# Fitting a minibinder to a Pseudomonas N-acetyltransferase

A methionine lies midway along a largely nonpolar helical face of our target, an N-acetyltransferase from Pseudomonas. Strands and loops border that face, and a 65-residue minibinder lies across it with two helices and a tail. Every structure and outcome here is computed, so any statement about binding is a prediction, not a measurement.

Target sequence: MPIDPAALAISDEWERCPYPWRAVPEWKLKDPKGLDLALWHAQELCGLCYATPRRSRLRIKIILLEGQPTGTHPLKGLVAPLMLMAVRVYAQLLRCKVIQIERPEPGVVNYYQALGFEFDTAGCLVISADRF

Starting binder: NRYEEFARLFKELLKSLAKRFKGRTGEDYDDDEEFFIIYLRKNKDDLLVFFKRVMKLEDKGDFYF

Backbone model:
């Protein structure tokens, strides 16, 4: 699902998120190929993601990815994997070769590495869009 | 089971992506089911490997970038 006003309103209540999800509509106006994703289970918002292709279109950059901060939502543990797979599909459709996370939070680096991400020379976590 | 839930949710995400990609680029898949089937056929082995990694990591919470 796209990130709609209902998703934005719910994200305001996510106290652990330092990022203003309300900036996403403005970012999309500036970059029409930006990918905004909301993951719902029934009426419960479980996760949000925003990703955008870089200028060269060889890379797609995940700008924001956040799961619902409560520990008991129905999709706990699936949000990041589902979002990453959706970003991979979009990257392949745009002919991007690499998915990039520029400034990963230190607490989740090992998780992304276990999924197949590796640091590049610039200190970003990257994975091939062609294979996971 | 968790695999069936993952597959169902991924299918829903693929349908959403197909609709939006069509609207942004003019490229067509005739319906969302056709797009999903084509993607699964081309990527089955990679998707299964990725899913096995996810299930090994299912104790981890949701992540920030």
């Amino acid at each position: 699902m796209p990130i709609d006003p209902a998703a934005l309103a719910i994200s305001d209540e996510w106290e652990r998120c330092p990022y203003p999800w309300r900036a996403v509509p403005e970012w999309k106006l500036k970059d029409p190929k930006g990918l905004d994703l909301a993951l719902w289970h029934a009426q419960e918002l479980c996760g949000l993601c925003y990703a955008t292709p870089r200028r060269s279109r060889l890379r797609i950059k995940i700008i924001l990815l956040e799961g619902q901060p409560t520990g008991t939502h129905p999709l706990k543990g699936l949000v990041a994997p589902l979002m990453l797979m959706a970003v991979r599909v979009y990257a392949q459709l745009l002919r991007c070769k690499v998915i990039q996370i520029e400034r990963p939070e230190p607490g989740v680096v090992n998780y992304y590495q276990a999924l197949g991400f590796e640091f590049d020379t610039a200190g970003c976590l990257v994975i091939s869009a062609d294979r996971f | 089971n968790r695999y069936e839930e993952f597959a169902r949710l991924f299918k829903e995400l693929l349908k959403s992506l197909a609709k939006r990609f069509k609207g942004r680029t003019g490229e067509d898949y005739d319906d969302d089911e056709e797009f999903f089937i084509i993607y699964l056929r081309k990527n089955k082995d990679d998707l299964l490997v990725f899913f096995k990694r996810v299930m090994k990591l299912e104790d981890k919470g949701d992540f920030y970038f």

The methionine is the target's Met85, with Pro81 and Leu82 to one side and Val89 and Leu93 to the other. Each mutant is made from the best design so far and compared with it.

## 1. Y39L

Y39L is expected to leave binding about the same. In the binder's second helix, Tyr39 rests against the target's Val89, and leucine keeps that contact while also reaching Leu93. An aliphatic side chain seems to serve this nonpolar patch as well as a ring. The starting design stays.

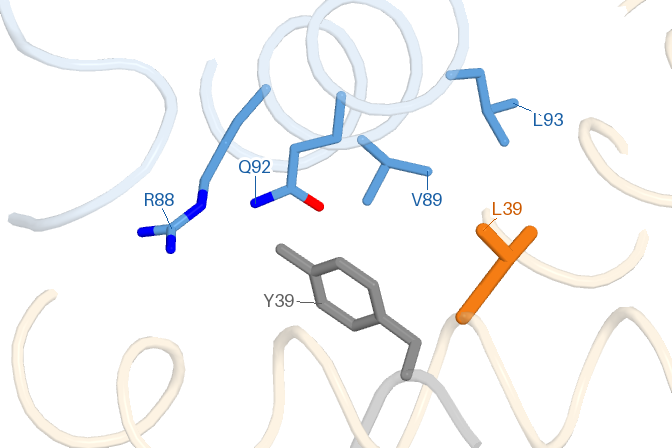
Y39L beside the target's Val89 and Leu93, with the old side chain in gray, the new one in orange and target residues in blue. Each close-up shows one of several predicted models, with close polar atoms joined by dashes; the description keeps to bonds found in a majority of the models.

## 2. F50I and Y64Q

Together, F50I and Y64Q are expected to hurt. From the second helix, the binder's Phe50 spans the target's Pro81, Met85, Leu115 and Phe132, whereas isoleucine reaches only Met85. In the tail, Gln64 keeps the tyrosine's contact with the target's Glu66, adds a hydrogen bond to it and touches Arg16. I suspect the underfilled pocket at position 50, but the pair cannot establish that. Both are dropped.

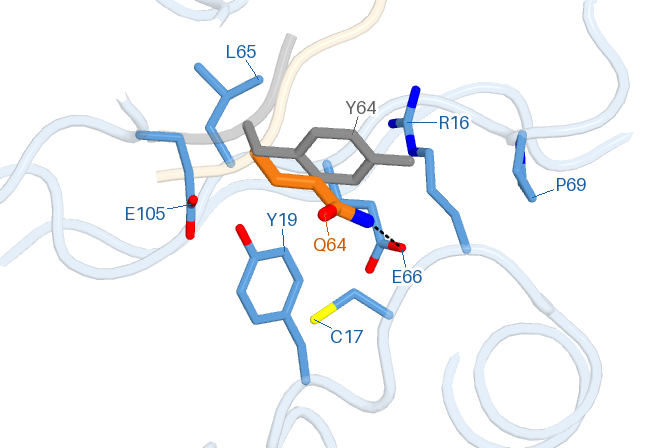
Y64Q near the target's Arg16 and Glu66.

## 3. F10K

F10K is expected to hurt badly. Phe10, in the binder's first helix, covers the target's Met85 and Val89, and with lysine the complex can no longer be modelled reliably. The likely problem is a charge where the target offers only nonpolar surface. Phe10 stays.

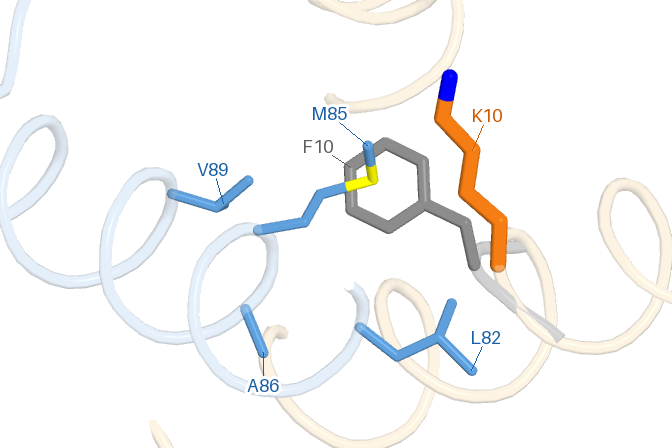
F10K at the target's Met85 and Val89.

## 4. F50Y

With F50Y, no real change in binding is expected. Tyrosine keeps the phenylalanine's contacts with the target's Pro81, Met85, Leu115 and Phe132 and adds a hydrogen bond to the Pro81 backbone. That bond may only repay the cost of taking the hydroxyl out of water. The mutation is not kept.

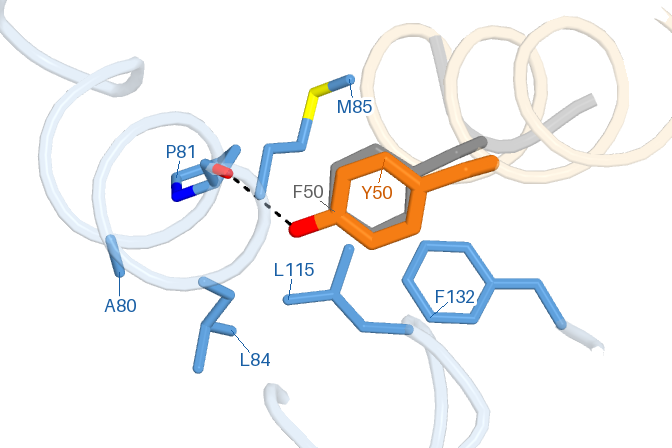
F50Y among the target's Pro81, Met85, Leu115 and Phe132.

## 5. E5A

E5A is expected to make little difference. Glu5, in the binder's first helix, only grazes the target's His41, Leu75 and Leu78, and alanine makes no consistent contact. There was apparently little to lose at this edge, and the starting design stands.

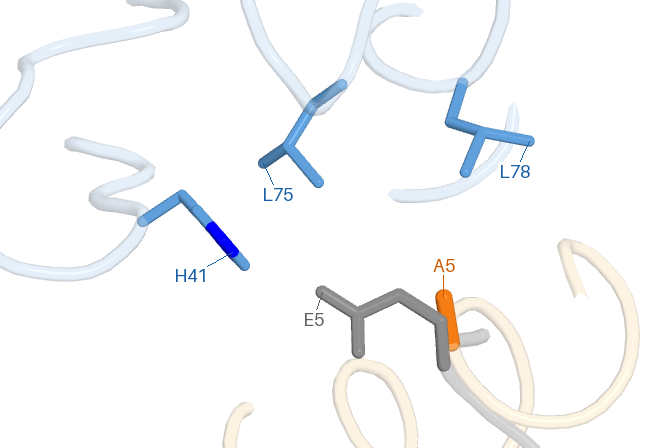
E5A near the target's His41, Leu75 and Leu78.

## 6. R2T

R2T is expected to hurt a great deal. At the start of the first helix, the binder's Arg2 lies along the target's Leu78 and hydrogen-bonds to the backbone of Lys76. The threonine mutant has no dependable placement on the target. Presumably so short a side chain cannot do arginine's two jobs, one with its stalk and one with its tip. Arg2 stays.

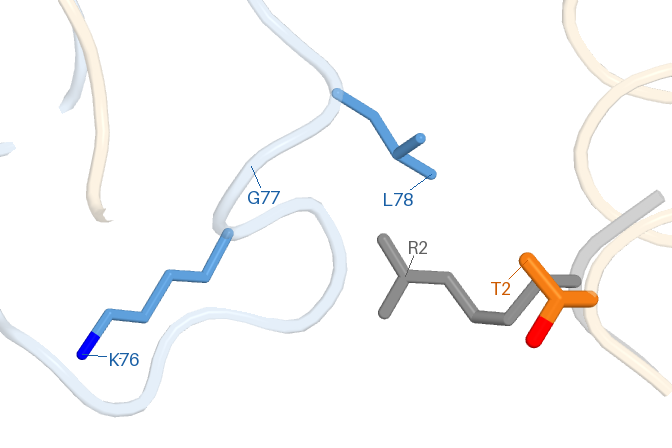
R2T at the target's Lys76, Gly77 and Leu78.

## 7. F50D

F50D is expected to hurt severely. The binder's Phe50 fills the space between the target's Pro81, Met85, Leu115 and Phe132, and with aspartate no trustworthy complex emerges. A small carboxylate would leave that space poorly filled and bury a charge, which probably explains the result. It is discarded.

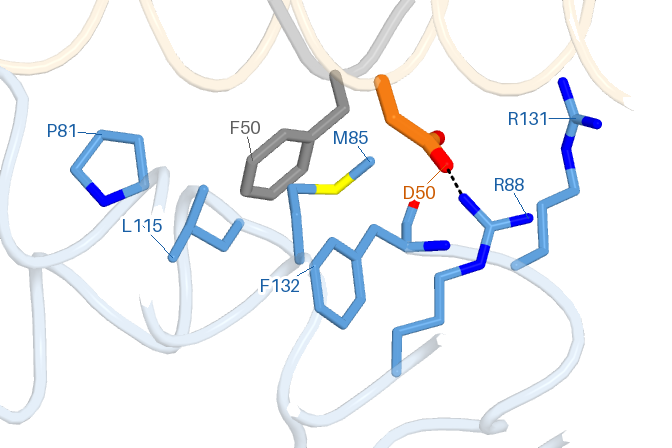
F50D near the target's Pro81, Met85, Leu115 and Phe132.

## 8. Y64F

Y64F is expected to neither help nor hurt. In the binder's tail, either ring leans against the target's Glu66, so the tyrosine hydroxyl appears dispensable. With nothing gained, Tyr64 remains.

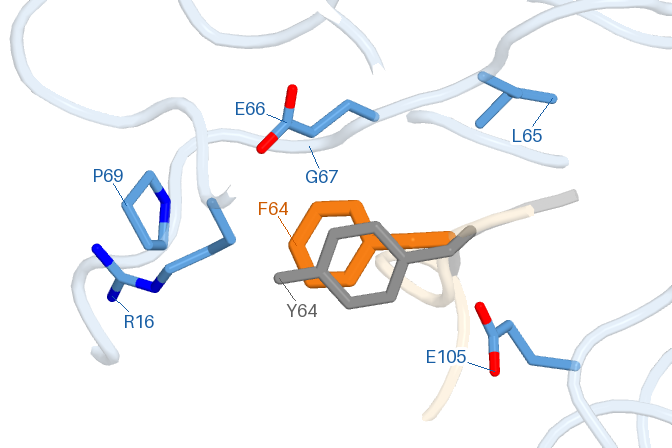
Y64F beside the target's Glu66.

## 9. R2L

R2L is expected to hurt, though less than R2T. Again the model is too uncertain to show what replaces the contacts of the binder's Arg2 with the target's Lys76 and Leu78. Leucine might mimic the nonpolar stalk, but its side chain cannot donate a hydrogen bond. Both substitutions suggest that a long reach with a polar tip matters, and Arg2 is retained.

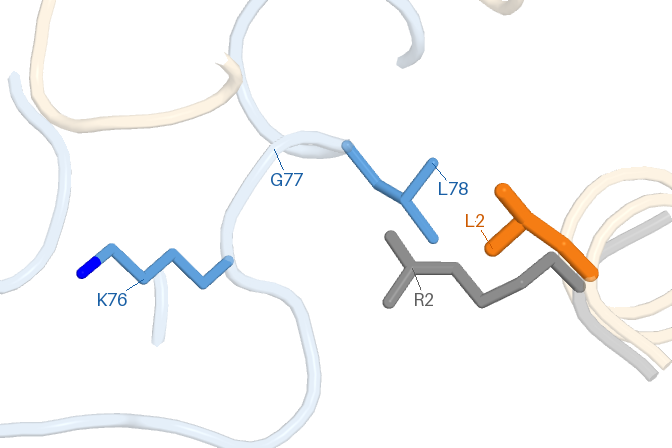
R2L at the target's Lys76, Gly77 and Leu78.

## 10. F6H

F6H is expected to hurt heavily. Phe6, in the binder's first helix, sits over the target's Pro81 and Leu82, and the histidine mutant cannot be placed with confidence. A smaller, more polar ring is probably a poor cover for these hydrocarbon side chains. Phe6 stays.

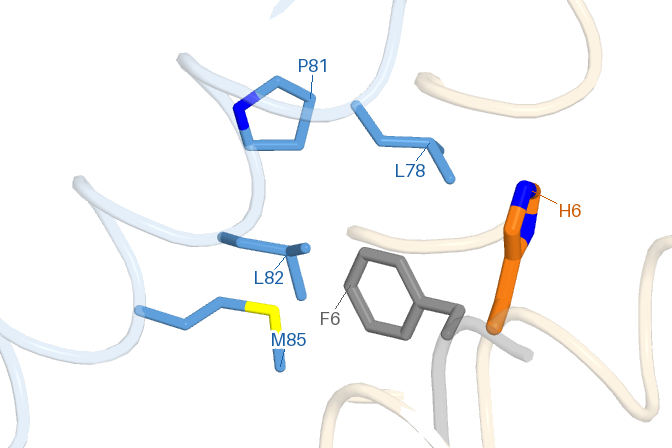
F6H over the target's Pro81 and Leu82.

## 11. V54A

V54A is expected to help. Valine and alanine both touch the target's Pro81 from the binder's second helix. With alanine, the binder's Glu5 and Met55 pick up the target's Leu78, while its Arg24 loses a salt bridge to Asp36. The smaller residue may let the helix settle more comfortably, and alanine favors helices, but the contacts alone do not explain the gain. This is now the best design so far.

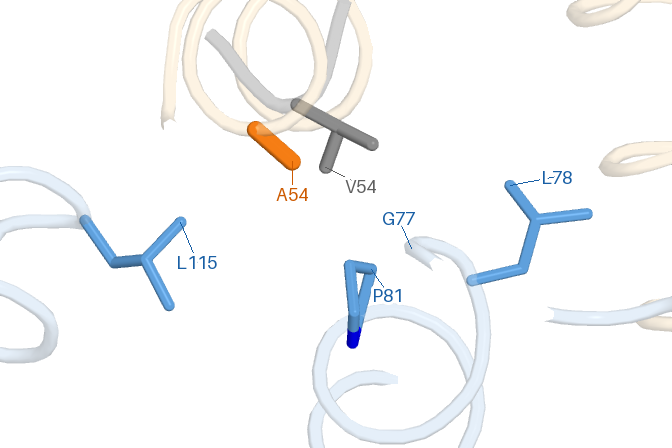
V54A beside the target's Leu78 and Pro81.

## 12. Y39M and D62Y

Combining Y39M with D62Y is expected to leave binding much as it was. The binder's Met39 keeps the target's Val89 and Gln92 and adds Leu93, but gives up the tyrosine's hydrogen bond to Gln92. In the tail, Asp62 had a salt bridge to the target's Arg16, a contact with Pro69 and an uncomfortable neighbor in the like-charged Glu66; Tyr62 simply rests against Arg16. Gains and losses may cancel, and neither mutation is kept.

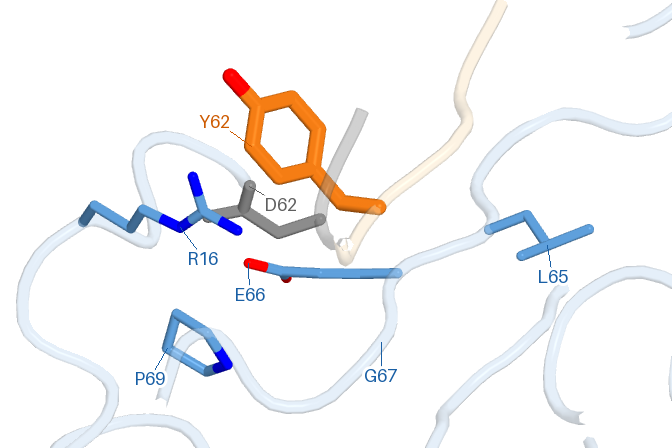
D62Y near the target's Arg16, Glu66 and Pro69.

## 13. L9H and F65I

L9H and F65I together are expected to help. In the first helix, the binder's His9 keeps the leucine's contacts with the target's Leu75 and Leu82, reaches Leu39 and hydrogen-bonds to His41. Unlike position 6, this spot has a polar partner for a histidine.

At the end of the tail, Ile65 keeps the target's Ile62, Leu65 and Ile101 and gains Tyr112. It loses the phenylalanine's contacts with Ile63 and Leu64 and, in this model, the backbone hydrogen bonds to Tyr19 and Leu65. A branched side chain may suit these aliphatic strand residues, but we cannot apportion the credit. Both mutations join V54A in the best design so far.

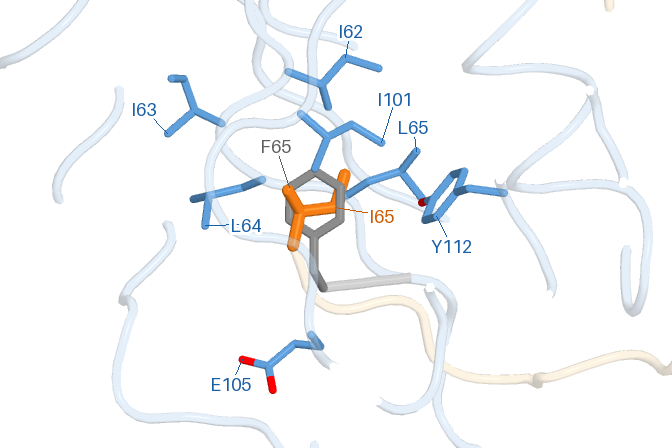
F65I among the target's Ile62, Leu65, Ile101 and Tyr112.

## 14. H9W and F21N

The pairing of H9W and F21N is expected to hurt sharply. The binder's Trp9 still touches the target's His41, Leu75 and Leu82, but trades Leu39 for Trp40 and loses the hydrogen bond. Farther along the first helix, Phe21 covered the target's Tyr90 and Leu93, while asparagine reaches only Leu93. Crowding at one position or lost nonpolar cover at the other could be responsible. Both are dropped.

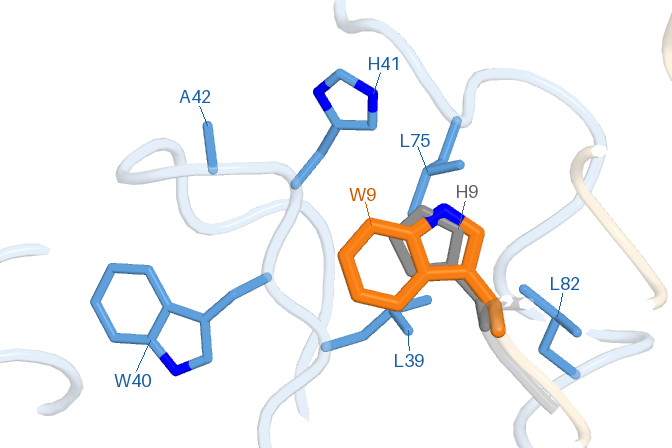
H9W near the target's Trp40, His41, Leu75 and Leu82.

## 15. Y39L

On this newer background, Y39L is again expected to change little. Leucine keeps the target's Val89 and adds Leu93. The tyrosine's hydrogen bond to the target's Gln92 goes, but the binder's Asn43 forms one instead, which may compensate. Tyr39 stays.

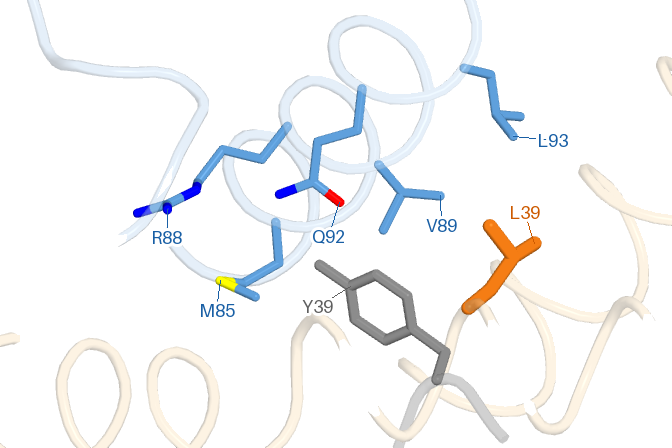
Y39L beside the target's Val89, Gln92 and Leu93.

## 16. R24L

R24L is expected to be roughly neutral. Late in the binder's first helix, Arg24 by now only brushes the target's Lys33, whereas leucine settles against Pro32, Lys33 and Tyr90. Extra contact at this rim seems to be worth little, and the mutation is not adopted.

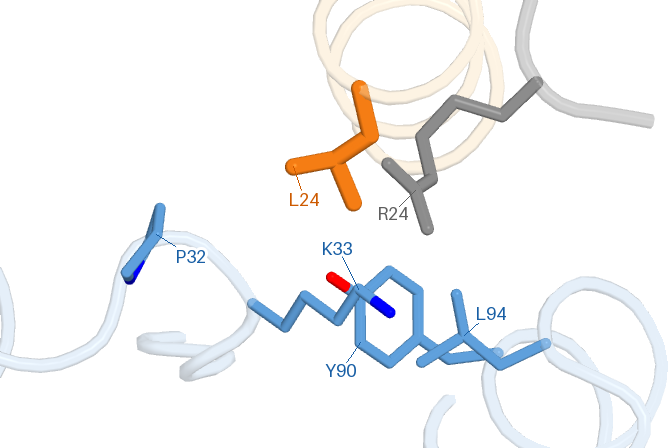
R24L near the target's Pro32, Lys33 and Tyr90, with the old binder superimposed on the new pose.

## 17. F50M

F50M is expected to help. The binder's Met50 keeps the target's Pro81, Met85, Leu115 and Phe132, losing only Leu84. Nearby, the binder's Asn43 regains a hydrogen bond to the target's Arg88, and its Asp46 nestles against that arginine. Methionine has the reach that isoleucine and aspartate lack, and its flexibility may give a better fit than either rigid ring. It joins the best design so far.

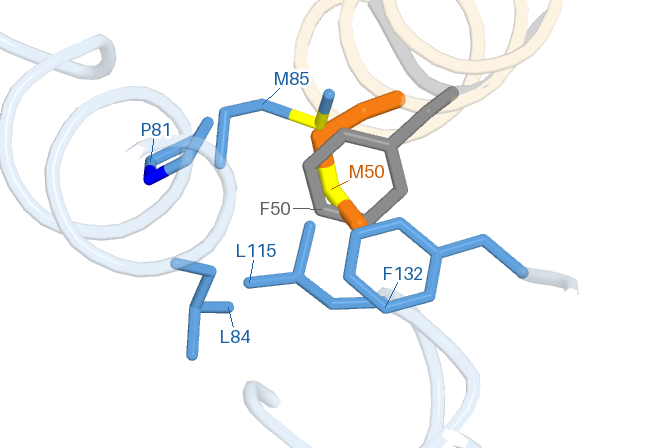
F50M among the target's Pro81, Leu84, Met85, Leu115 and Phe132.

## 18. F6Y and L17M

No appreciable change in binding is expected from F6Y with L17M. In the first helix, the binder's Tyr6 touches the target's Leu78, Pro81 and Leu82 just as phenylalanine does. Its Met17 keeps the leucine's contacts with Ala86 and Val89 and adds Tyr90. Both largely preserve size and nonpolar surface, which probably explains the tolerance. Neither is kept.

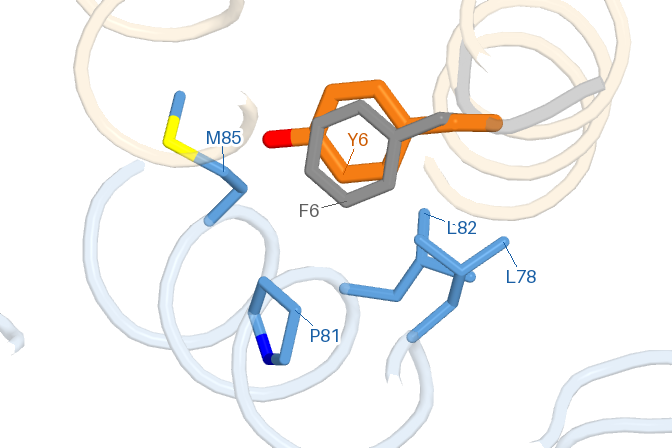
F6Y over the target's Leu78, Pro81 and Leu82.

## The final design

The best design overall carries L9H, F50M, V54A and F65I, and is predicted to bind far better than the starting design, with a confidently modelled interface.

Final binder: NRYEEFARHFKELLKSLAKRFKGRTGEDYDDDEEFFIIYLRKNKDDLLVMFKRAMKLEDKGDFYI

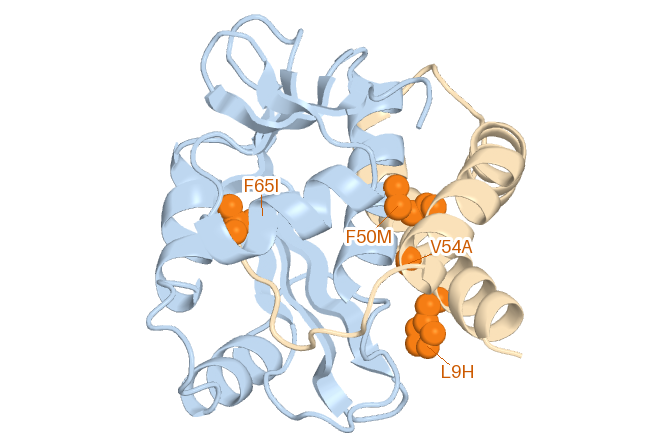
The final complex, with the target in pale blue, the binder in pale orange and the side chains that differ from the start as orange spheres.

## What this target wants

The predictions favor nonpolar cover along the target helix from Pro81 to Leu93. The binder supplies it with Phe6 and Phe10, supported by Leu13, Leu17 and Phe21. Position 50 does best with a long, flexible methionine between the target's Met85, Leu115 and Phe132, though phenylalanine and tyrosine also serve. Position 54 prefers alanine to valine against the target's Pro81.

Around that core, the models favor polar groups with definite partners. The binder's Arg2 reaches the target's Lys76 backbone, and its Asn43 and Asp46 engage Arg88, although those two were never varied. The binder's His9, bonded to the target's His41, and its Ile65, lying against the strands, are favored as a pair. In the final model, Ile65 also has the backbone hydrogen bonds to the target's Tyr19 and Leu65.

The predictions argue against lysine at binder position 10, aspartate at 50, histidine at 6, threonine or leucine at 2, and the combinations F50I with Y64Q and H9W with F21N. Positions 5, 24 and 39 accept the substitutions tried, as does 64 with phenylalanine, but none brings an expected gain.